Fitting a nanobody to a cyclophilin-like protein

How do you grip a surface where aromatic rings and greasy side chains lie among charged groups? Covering a ring releases water, but covering a charge takes away water that must be replaced by a partner. That is the problem posed by our target, a cyclophilin TM1367-like domain-containing protein from the TACK group of archaea.

Here is the target, possibly one domain of the full protein: MKRLRVYTKATGFVEIELLYDRNPKTVNAVLRVLPIESMALRWGDEVYFEVPVYIEKENAQEIVEKGDVAYWDTGHCICIFFGPTPATMRDEIRAAEPVNVFGRVIGDPEVFRRVRSGDKIRLELVRS

And here is the starting nanobody: EVQLVESGGGLVQAGGSLRLSCVASGITGNLTHMAWYRQPPGNERDWVATIFRGHAVYADSVKGRFTVSRDNAKNTLYLQMNSLEPEDTATYYCWDELDEIWGQGTLVTVSS

Modelled complex:
């Protein structure tokens, strides 16, 4: 089973399991461009970064779960959610627009609270 | 160093329009990662809209009525607010995501 890992100086390596059943085209599109180096941005309890992936909405959803990793087609970004965003209403985690969830953080996604806008971020394949 | 100054607020009747401006100074880059927030009286600050590299996304409550735009030559972010409702009454703030800096706000009051 393939896994990804994301690295920032603030978090170290954090592993991500792939969710093929939800958005398989998105998973494959991300895999084809690895490794990715980019710049992290913060949006409430979300970290996102631009990637060279140019696909449309697949089975996109607006409400996500803590630790979800998703693709936002409008901005060509990968998003990592760890809590409420500026779009959140009440007790939900809400993306600004529907996103293709393709992964889930393994371990505690609260570590992404350490990430600031401007931080370098790297996404790569973990080989077993 | 980086400053954001909002203007254009005021009193307007329901159904009316206003355009808010946010002038950035001391900024070293573009207006590529900017947002508008608002704080209704006695309430928390709510997200209104975001610009990300020329793309705009909006909160559901303002979608179709509000438009963000920018003029890079003037280092100015705009919020065009149409079909205003009393519920739009708030202090409106400009936010620079990269520098994590707020403006001082401009008050919009919508009377019925």
């Amino acid at each position: 089973m393939k896994r990804l890992r994301v690295y920032t100086k603030a978090t170290g390596f954090v592993e991500i399991e792939l969710l093929y059943d939800r958005n398989p085209k998105t998973v494959n599109a991300v895999l084809r461009v690895l490794p990715i180096e980019s710049m992290a941005l913060r949006w409430g309890d979300e970290v996102y970064f631009e990637v060279p992936v140019y696909i449309e909405k697949e089975n996109a959803q607006e409400i996500v779960e803590k630790g979800d990793v998703a693709y936002w087609d409008t901005g060509h970004c990968i998003c990592i959610f760890f809590g409420p965003t500026p779009a959140t209403m009440r007790d939900e985690i809400r993306a600004a627009e529907p996103v293709n969830v393709f992964g889930r953080v393994i371990g505690d996604p609260e570590v992404f609270r350490r990430v600031r806008s401007g931080d370098k971020i790297r996404l790569e394949l973990v080989r077993s | 160093e980086v400053q954001l100054v909002e203007s254009g607020g005021g009193l307007v009747q329901a159904g009316g329009s206003l355009r808010l401006s946010c002038v950035a100074s001391g900024i070293t880059g573009n207006l590529t990662h900017m947002a508008w927030y608002r704080q209704p009286p006695g309430n928390e600050r709510d997200w209104v809209a975001t610009i990300f590299r020329g793309h705009a996304v909006y909160a559901d409550s303002v979608k179709g009525r509000f438009t963000v735009s920018r003029d890079n030559a003037k280092n100015t972010l705009y919020l065009q607010m149409n079909s205003l409702e009393p519920e739009d009454t708030a202090t409106y703030y400009c936010w620079d995501e990269l520098d994590e800096i707020w403006g001082q706000g401009t008050l919009v009051t919508v009377s019925s």

All the interfaces are computer models, and every effect on binding is predicted from them, not measured. Numbering runs sequentially along each chain, with no antibody scheme.

At the outset, the binder's framework residue Trp47 rests against the target's Trp43, Pro86 and Ala87, while the CDR2 and CDR3 loops supply most other contacts. Each mutant is built on, and compared with, the best design so far, which I call the incumbent.

There is reason to expect that G54E/A56I/E97D makes binding stronger. The CDR2 positions 54 and 56 make no lasting target contact before or after. In CDR3, Glu97 lies against the target's Tyr48 and hydrogen bonds to it, whereas the shorter Asp bonds to the target's Ser117. That new partner may help, but we cannot separate the swaps. All three enter the incumbent.

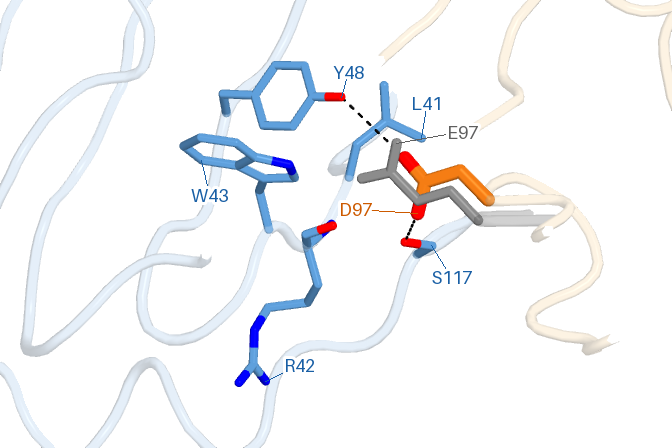
E97D near the target's Tyr48 and Ser117, with the old side chain gray, the new one orange and target residues blue. Only one of the repeated predictions is pictured each time, with dashes for its possible hydrogen bonds; only those that persist from model to model count as bonds in the text.

The F52W/D97N/L98G mutant is one to drop, predicted to bind far worse. In the incumbent, Phe52 of CDR2 nestles among the target's Tyr48, Glu50, Trp72, Gly75 and Cys77. In CDR3, Asp97 bonds to Ser117, and Leu98 grazes the target's Met39, Leu41 and Ser117. The mutant cannot be placed reliably, so I have no new contacts to show. Tryptophan may be too bulky, though any of the swaps could contribute.

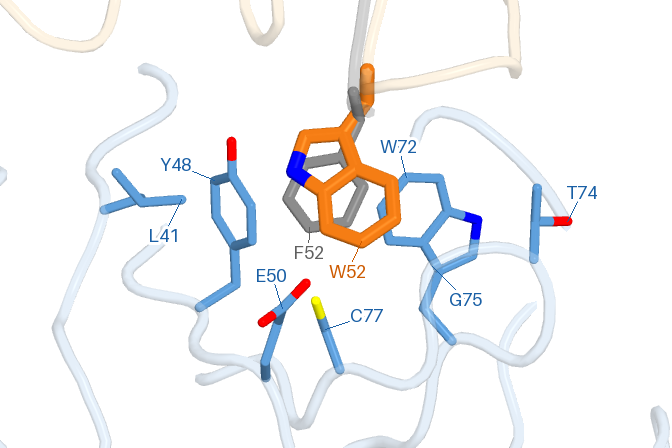
F52W among the target's Tyr48, Trp72, Gly75 and Cys77.

With H33R/T50I/F52L, predicted affinity falls sharply. His33 in CDR1 normally leans on the target's Leu41, and Thr50 in CDR2 just brushes its Trp43. Again no dependable complex emerges. Putting a charge beside a leucine and removing the ring at 52 are both plausible culprits.

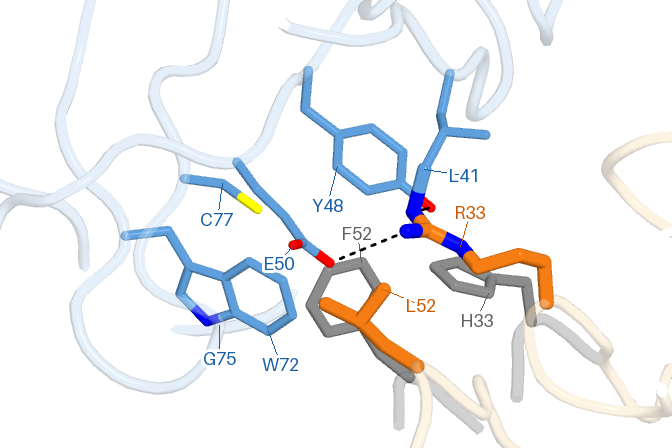
F52L and H33R with the target's Leu41, Tyr48 and Trp72.

Following V57H, the modelled complex is much less stable. Val57 in CDR2 sits against the target's Ala96 and Glu97, and with histidine there the binding position becomes uncertain. This is a single swap, so we can infer that the spot tolerates a larger, polar ring poorly.

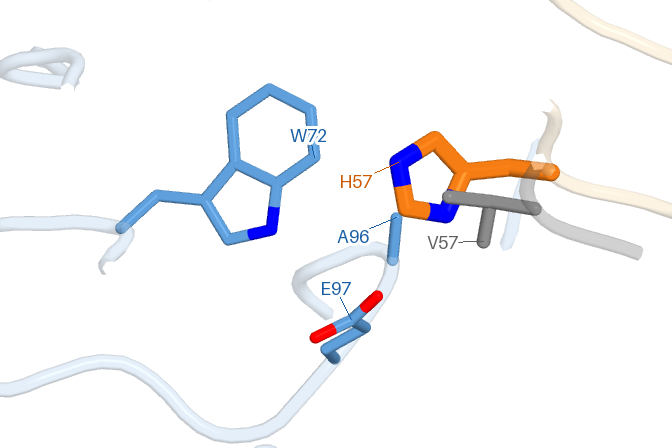
V57H beside the target's Trp72, Ala96 and Glu97.

Computed for F52I: much weaker binding. Isoleucine still touches the target's Tyr48 and Trp72, but loses the phenylalanine's contacts with Glu50, Gly75 and Cys77. Being greasy is apparently not enough, and the reach of a flat ring seems to matter.

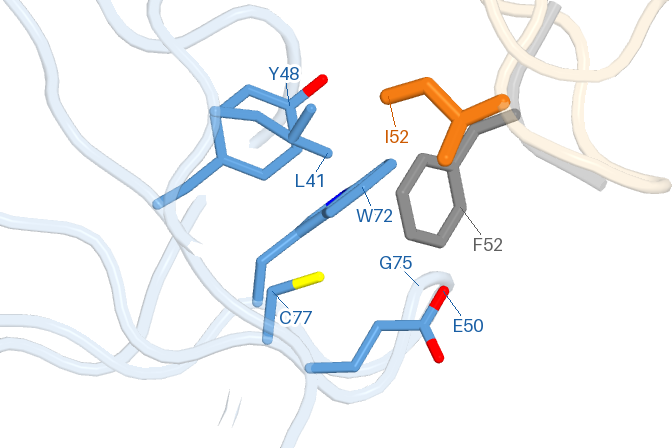
F52I among the target's Tyr48, Glu50, Trp72, Gly75 and Cys77.

We should expect F52Y/R53L/L98D to make binding far weaker. Besides altering the binder's ring, it removes the salt bridge from Arg53 in CDR2 to the target's Glu50, and puts an acid where Leu98 skims Met39 and Leu41. The model finds no convincing arrangement, and the blame cannot be divided.

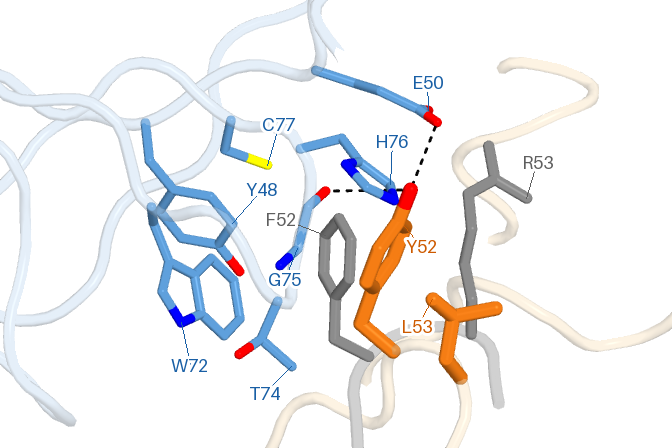
F52Y and R53L near the target's Tyr48, Glu50 and Trp72.

The R53S/H55S mutant is a drop, with far worse predicted binding. Ser53 scarcely reaches the target's Glu50, and the salt bridge is gone. Also in CDR2, Ser55 keeps the histidine's hydrogen bond to the backbone of the target's Thr74 but no longer lies against that residue. The binder's Val57 picks up a contact with Trp72, which apparently cannot offset these losses.

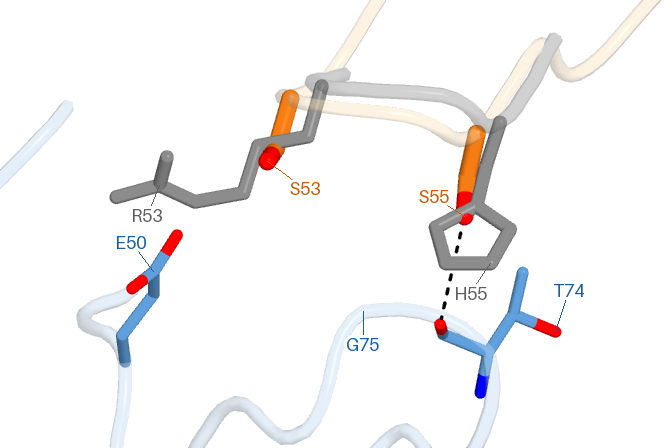
H55S and R53S beside the target's Glu50, Thr74 and Gly75.

With F52S, predicted affinity falls. Serine leaves the ring's place largely empty, only brushing the target's Leu41 and Tyr48. The binder's His55 and Val57 gain contacts with Gly75 and Trp72, while its Glu100 in CDR3 loses one with Ser117. Those gains might be why serine costs less than isoleucine, but the contacts do not settle it.

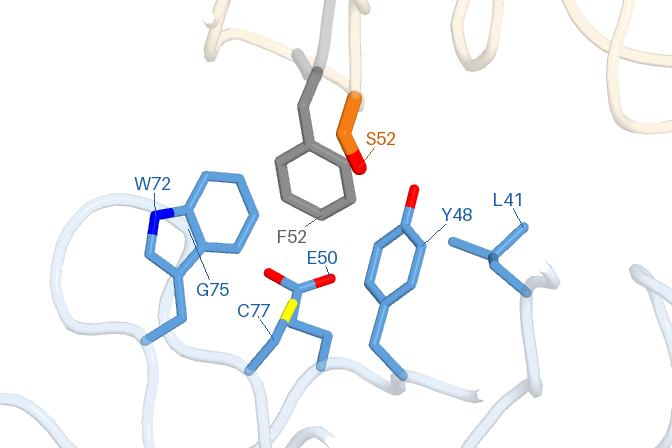
F52S among the target's Leu41, Tyr48 and Trp72.

Following D99N, the modelled complex is about equally stable. Neither residue at this CDR3 position holds on to the target. The binder's Asp97 loses its bond to Ser117 at no evident cost, and the incumbent stays.

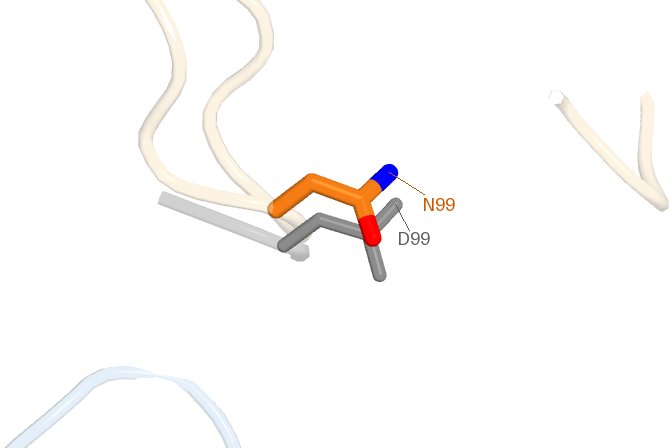
D99N, with no target residue near enough to be drawn.

Computed for D97N: tighter binding. Asparagine keeps the side-chain bond to the target's Ser117, adds one to Ser117 through the binder's backbone, and bonds to the backbone of the target's Arg42. An amide can donate hydrogen bonds where a carboxylate only accepts, which probably suits this spot. Notice that the same swap was hidden in an earlier losing trio. Asn97 joins the incumbent.

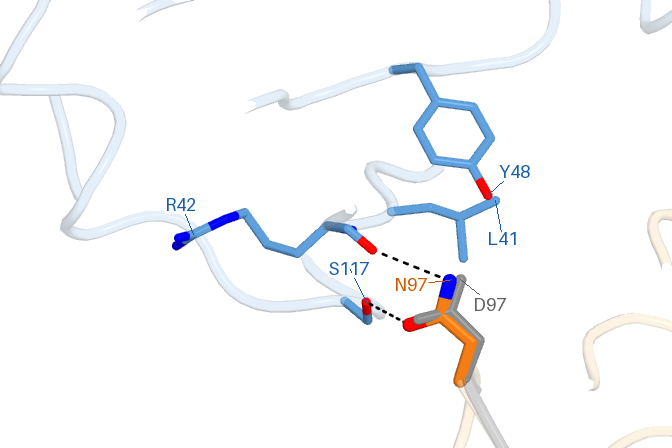
D97N beside the target's Arg42 and Ser117.

There is reason to expect that F52Y alone makes binding weaker. Phe52 now touches the target's Leu41 too, and tyrosine keeps most of its neighbours. But both this ring and the binder's Arg53 lose their close fit against Glu50. One hydroxyl seems enough to disturb a snug site.

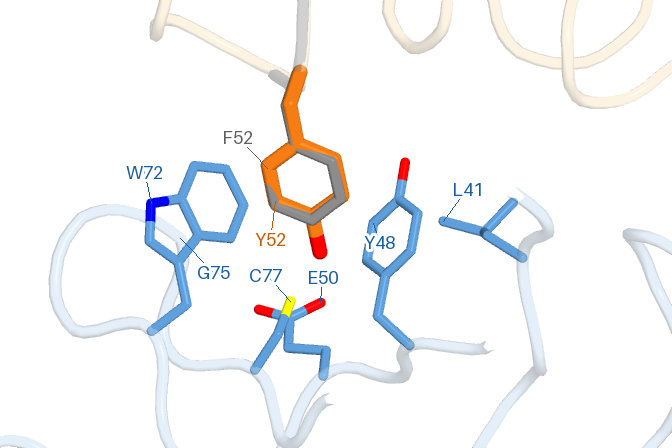
F52Y among the target's Leu41, Tyr48, Glu50 and Trp72.

The T50W mutant is a drop, predicted to bind worse. Where threonine only skims the target's Trp43, tryptophan presses against Trp43, Tyr48, Trp72 and Ala96 and hydrogen bonds to Tyr48. Those richer contacts do not explain the loss, although crowding is a possibility.

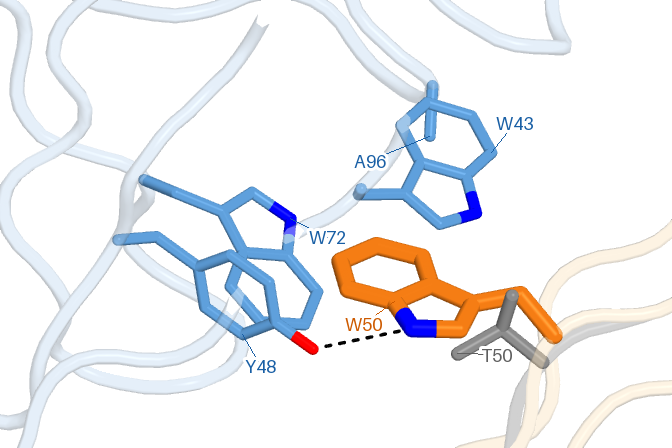
T50W against the target's Trp43, Tyr48, Trp72 and Ala96.

With V57D, predicted affinity falls steeply. Valine rests on the target's Glu97, so the swap would bring acid against acid. Repulsion is a reasonable guess, though the mutant yields no trustworthy structure.

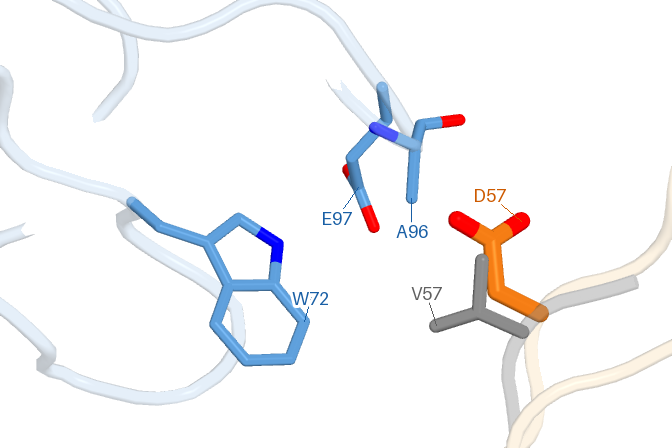
V57D near the target's Trp72, Ala96 and Glu97.

Following R53E/L98E, the complex is predicted to be far less stable. One new acid replaces the salt-bridge partner of the target's Glu50, and the other replaces a leucine lying on its Met39. Both look chemically costly, but neither is isolated, and the model cannot settle on a placement.

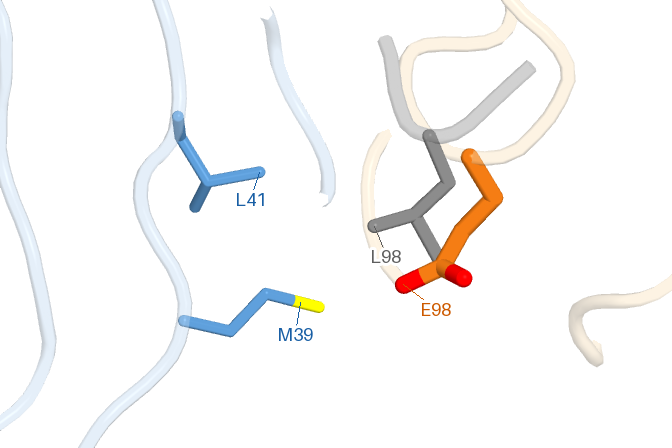
L98E, overlaid on the earlier design's pose, beside the target's Met39 and Leu41.

Computed for T32D/V57I: tighter binding. Position 32 in CDR1 makes no persistent target contact with either residue. Ile57 keeps valine's contact with the target's Glu97 and also reaches Trp72. Extra hydrocarbon against that ring is the likelier explanation, though Asp32 may contribute. Both swaps pass into the incumbent.

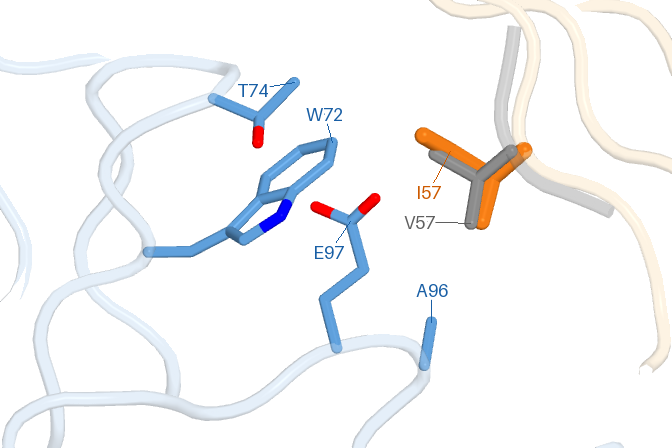
V57I beside the target's Trp72 and Glu97.

We should expect F52R/I57H to make binding much weaker. Both of these binder positions help cover the target's Trp72, and the swaps trade nonpolar side chains for a charge and a polar ring. No reliable complex results, as with histidine alone at 57, so arginine's share is unknown.

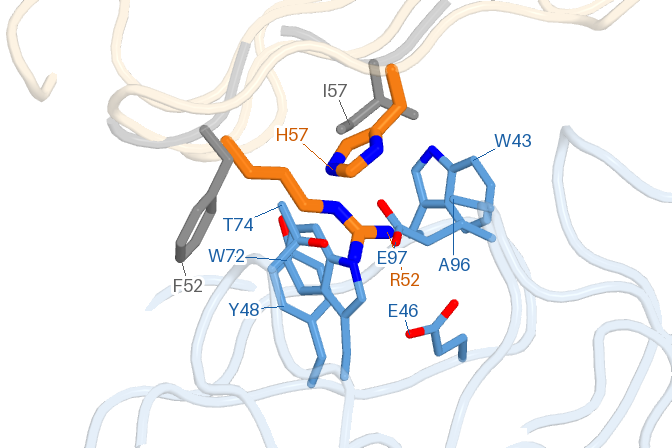
F52R and I57H near the target's Tyr48, Trp72 and Glu97.

The I57L mutant brings no real gain or loss in predicted binding. Leucine touches the target's Trp72 and Glu97 just as isoleucine does, suggesting that aliphatic bulk matters more than the branch point. The incumbent keeps isoleucine.

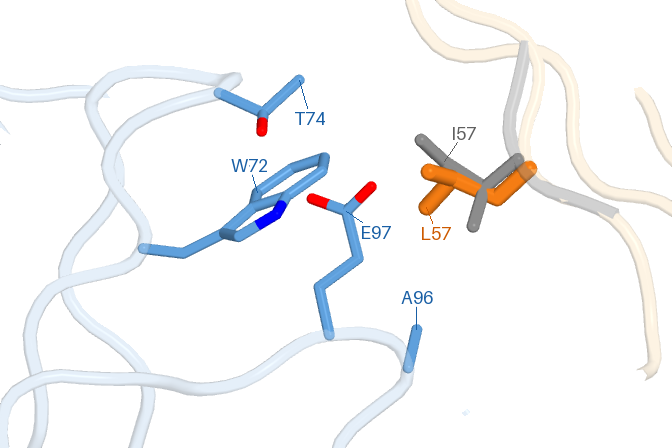
I57L beside the target's Trp72 and Glu97.

With R53K, predicted affinity stays about where it was. Lysine also lies along the target's Glu50 and forms the salt bridge, so either long, positive side chain appears to serve. Arginine stays.

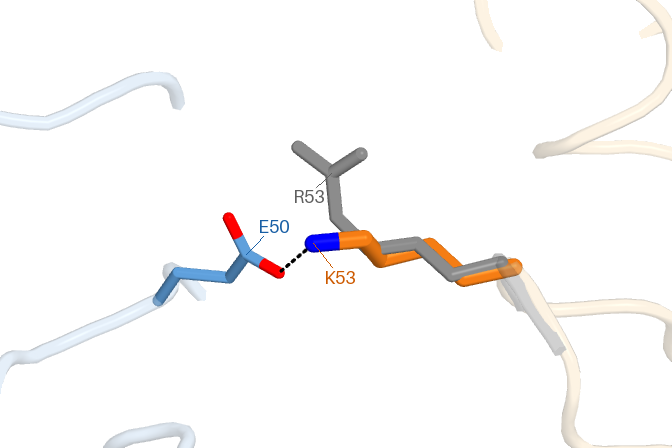
R53K beside the target's Glu50.

Following I57H/L98F, the modelled complex is much less stable. His57 keeps touching the target's Trp72, adds Ala96, and trades isoleucine's nonpolar contact with Glu97 for a hydrogen bond. Phe98 keeps leucine's contacts with the target's Met39 and Leu41 and adds Gly118, while the binder's Asn97 loses a bond to Ser117. Histidine's history makes it a suspect, but phenylalanine is never tested alone.

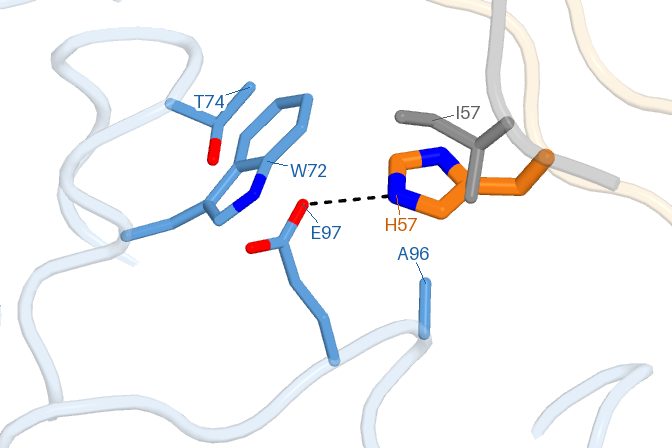
I57H beside the target's Trp72, Ala96 and Glu97.

The best design overall therefore carries T32D/G54E/A56I/V57I/E97N. It is predicted to bind far better than the start, with a confidently modelled interface.

Its sequence is: EVQLVESGGGLVQAGGSLRLSCVASGITGNLDHMAWYRQPPGNERDWVATIFREHIIYADSVKGRFTVSRDNAKNTLYLQMNSLEPEDTATYYCWDNLDEIWGQGTLVTVSS

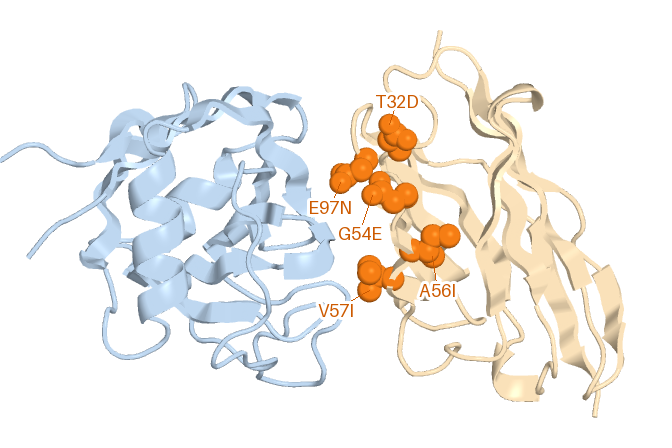
The final complex, with the target pale blue, the binder pale orange and side chains that differ from the start as orange spheres.

So what does this target want? The predictions favor phenylalanine at binder position 52, among the target's Tyr48, Trp72 and their neighbours, and a positive side chain at 53 facing Glu50. They favor isoleucine or leucine at 57 against Trp72, and asparagine at 97 bonding to Ser117 and the Arg42 backbone.

Around that core, the best model retains the binder's His33 on Leu41, His55 on Thr74 and Leu98 on Met39 and Leu41, though none is changed in isolation. Its Trp47 on Trp43, Pro86 and Ala87, and its Glu100 salt bridge to Arg116, are never varied. Thr50 stays small and, in the final model, hydrogen bonds to the target's Trp43.

The predictions argue against replacing Phe52, even with tyrosine, against histidine or aspartate at 57, and against tryptophan at 50. Every mutant that gives up the positive charge at 53 also fares badly, always alongside other swaps. On this surface, the models seem to reward a well-matched side chain more than one that simply touches more of the target.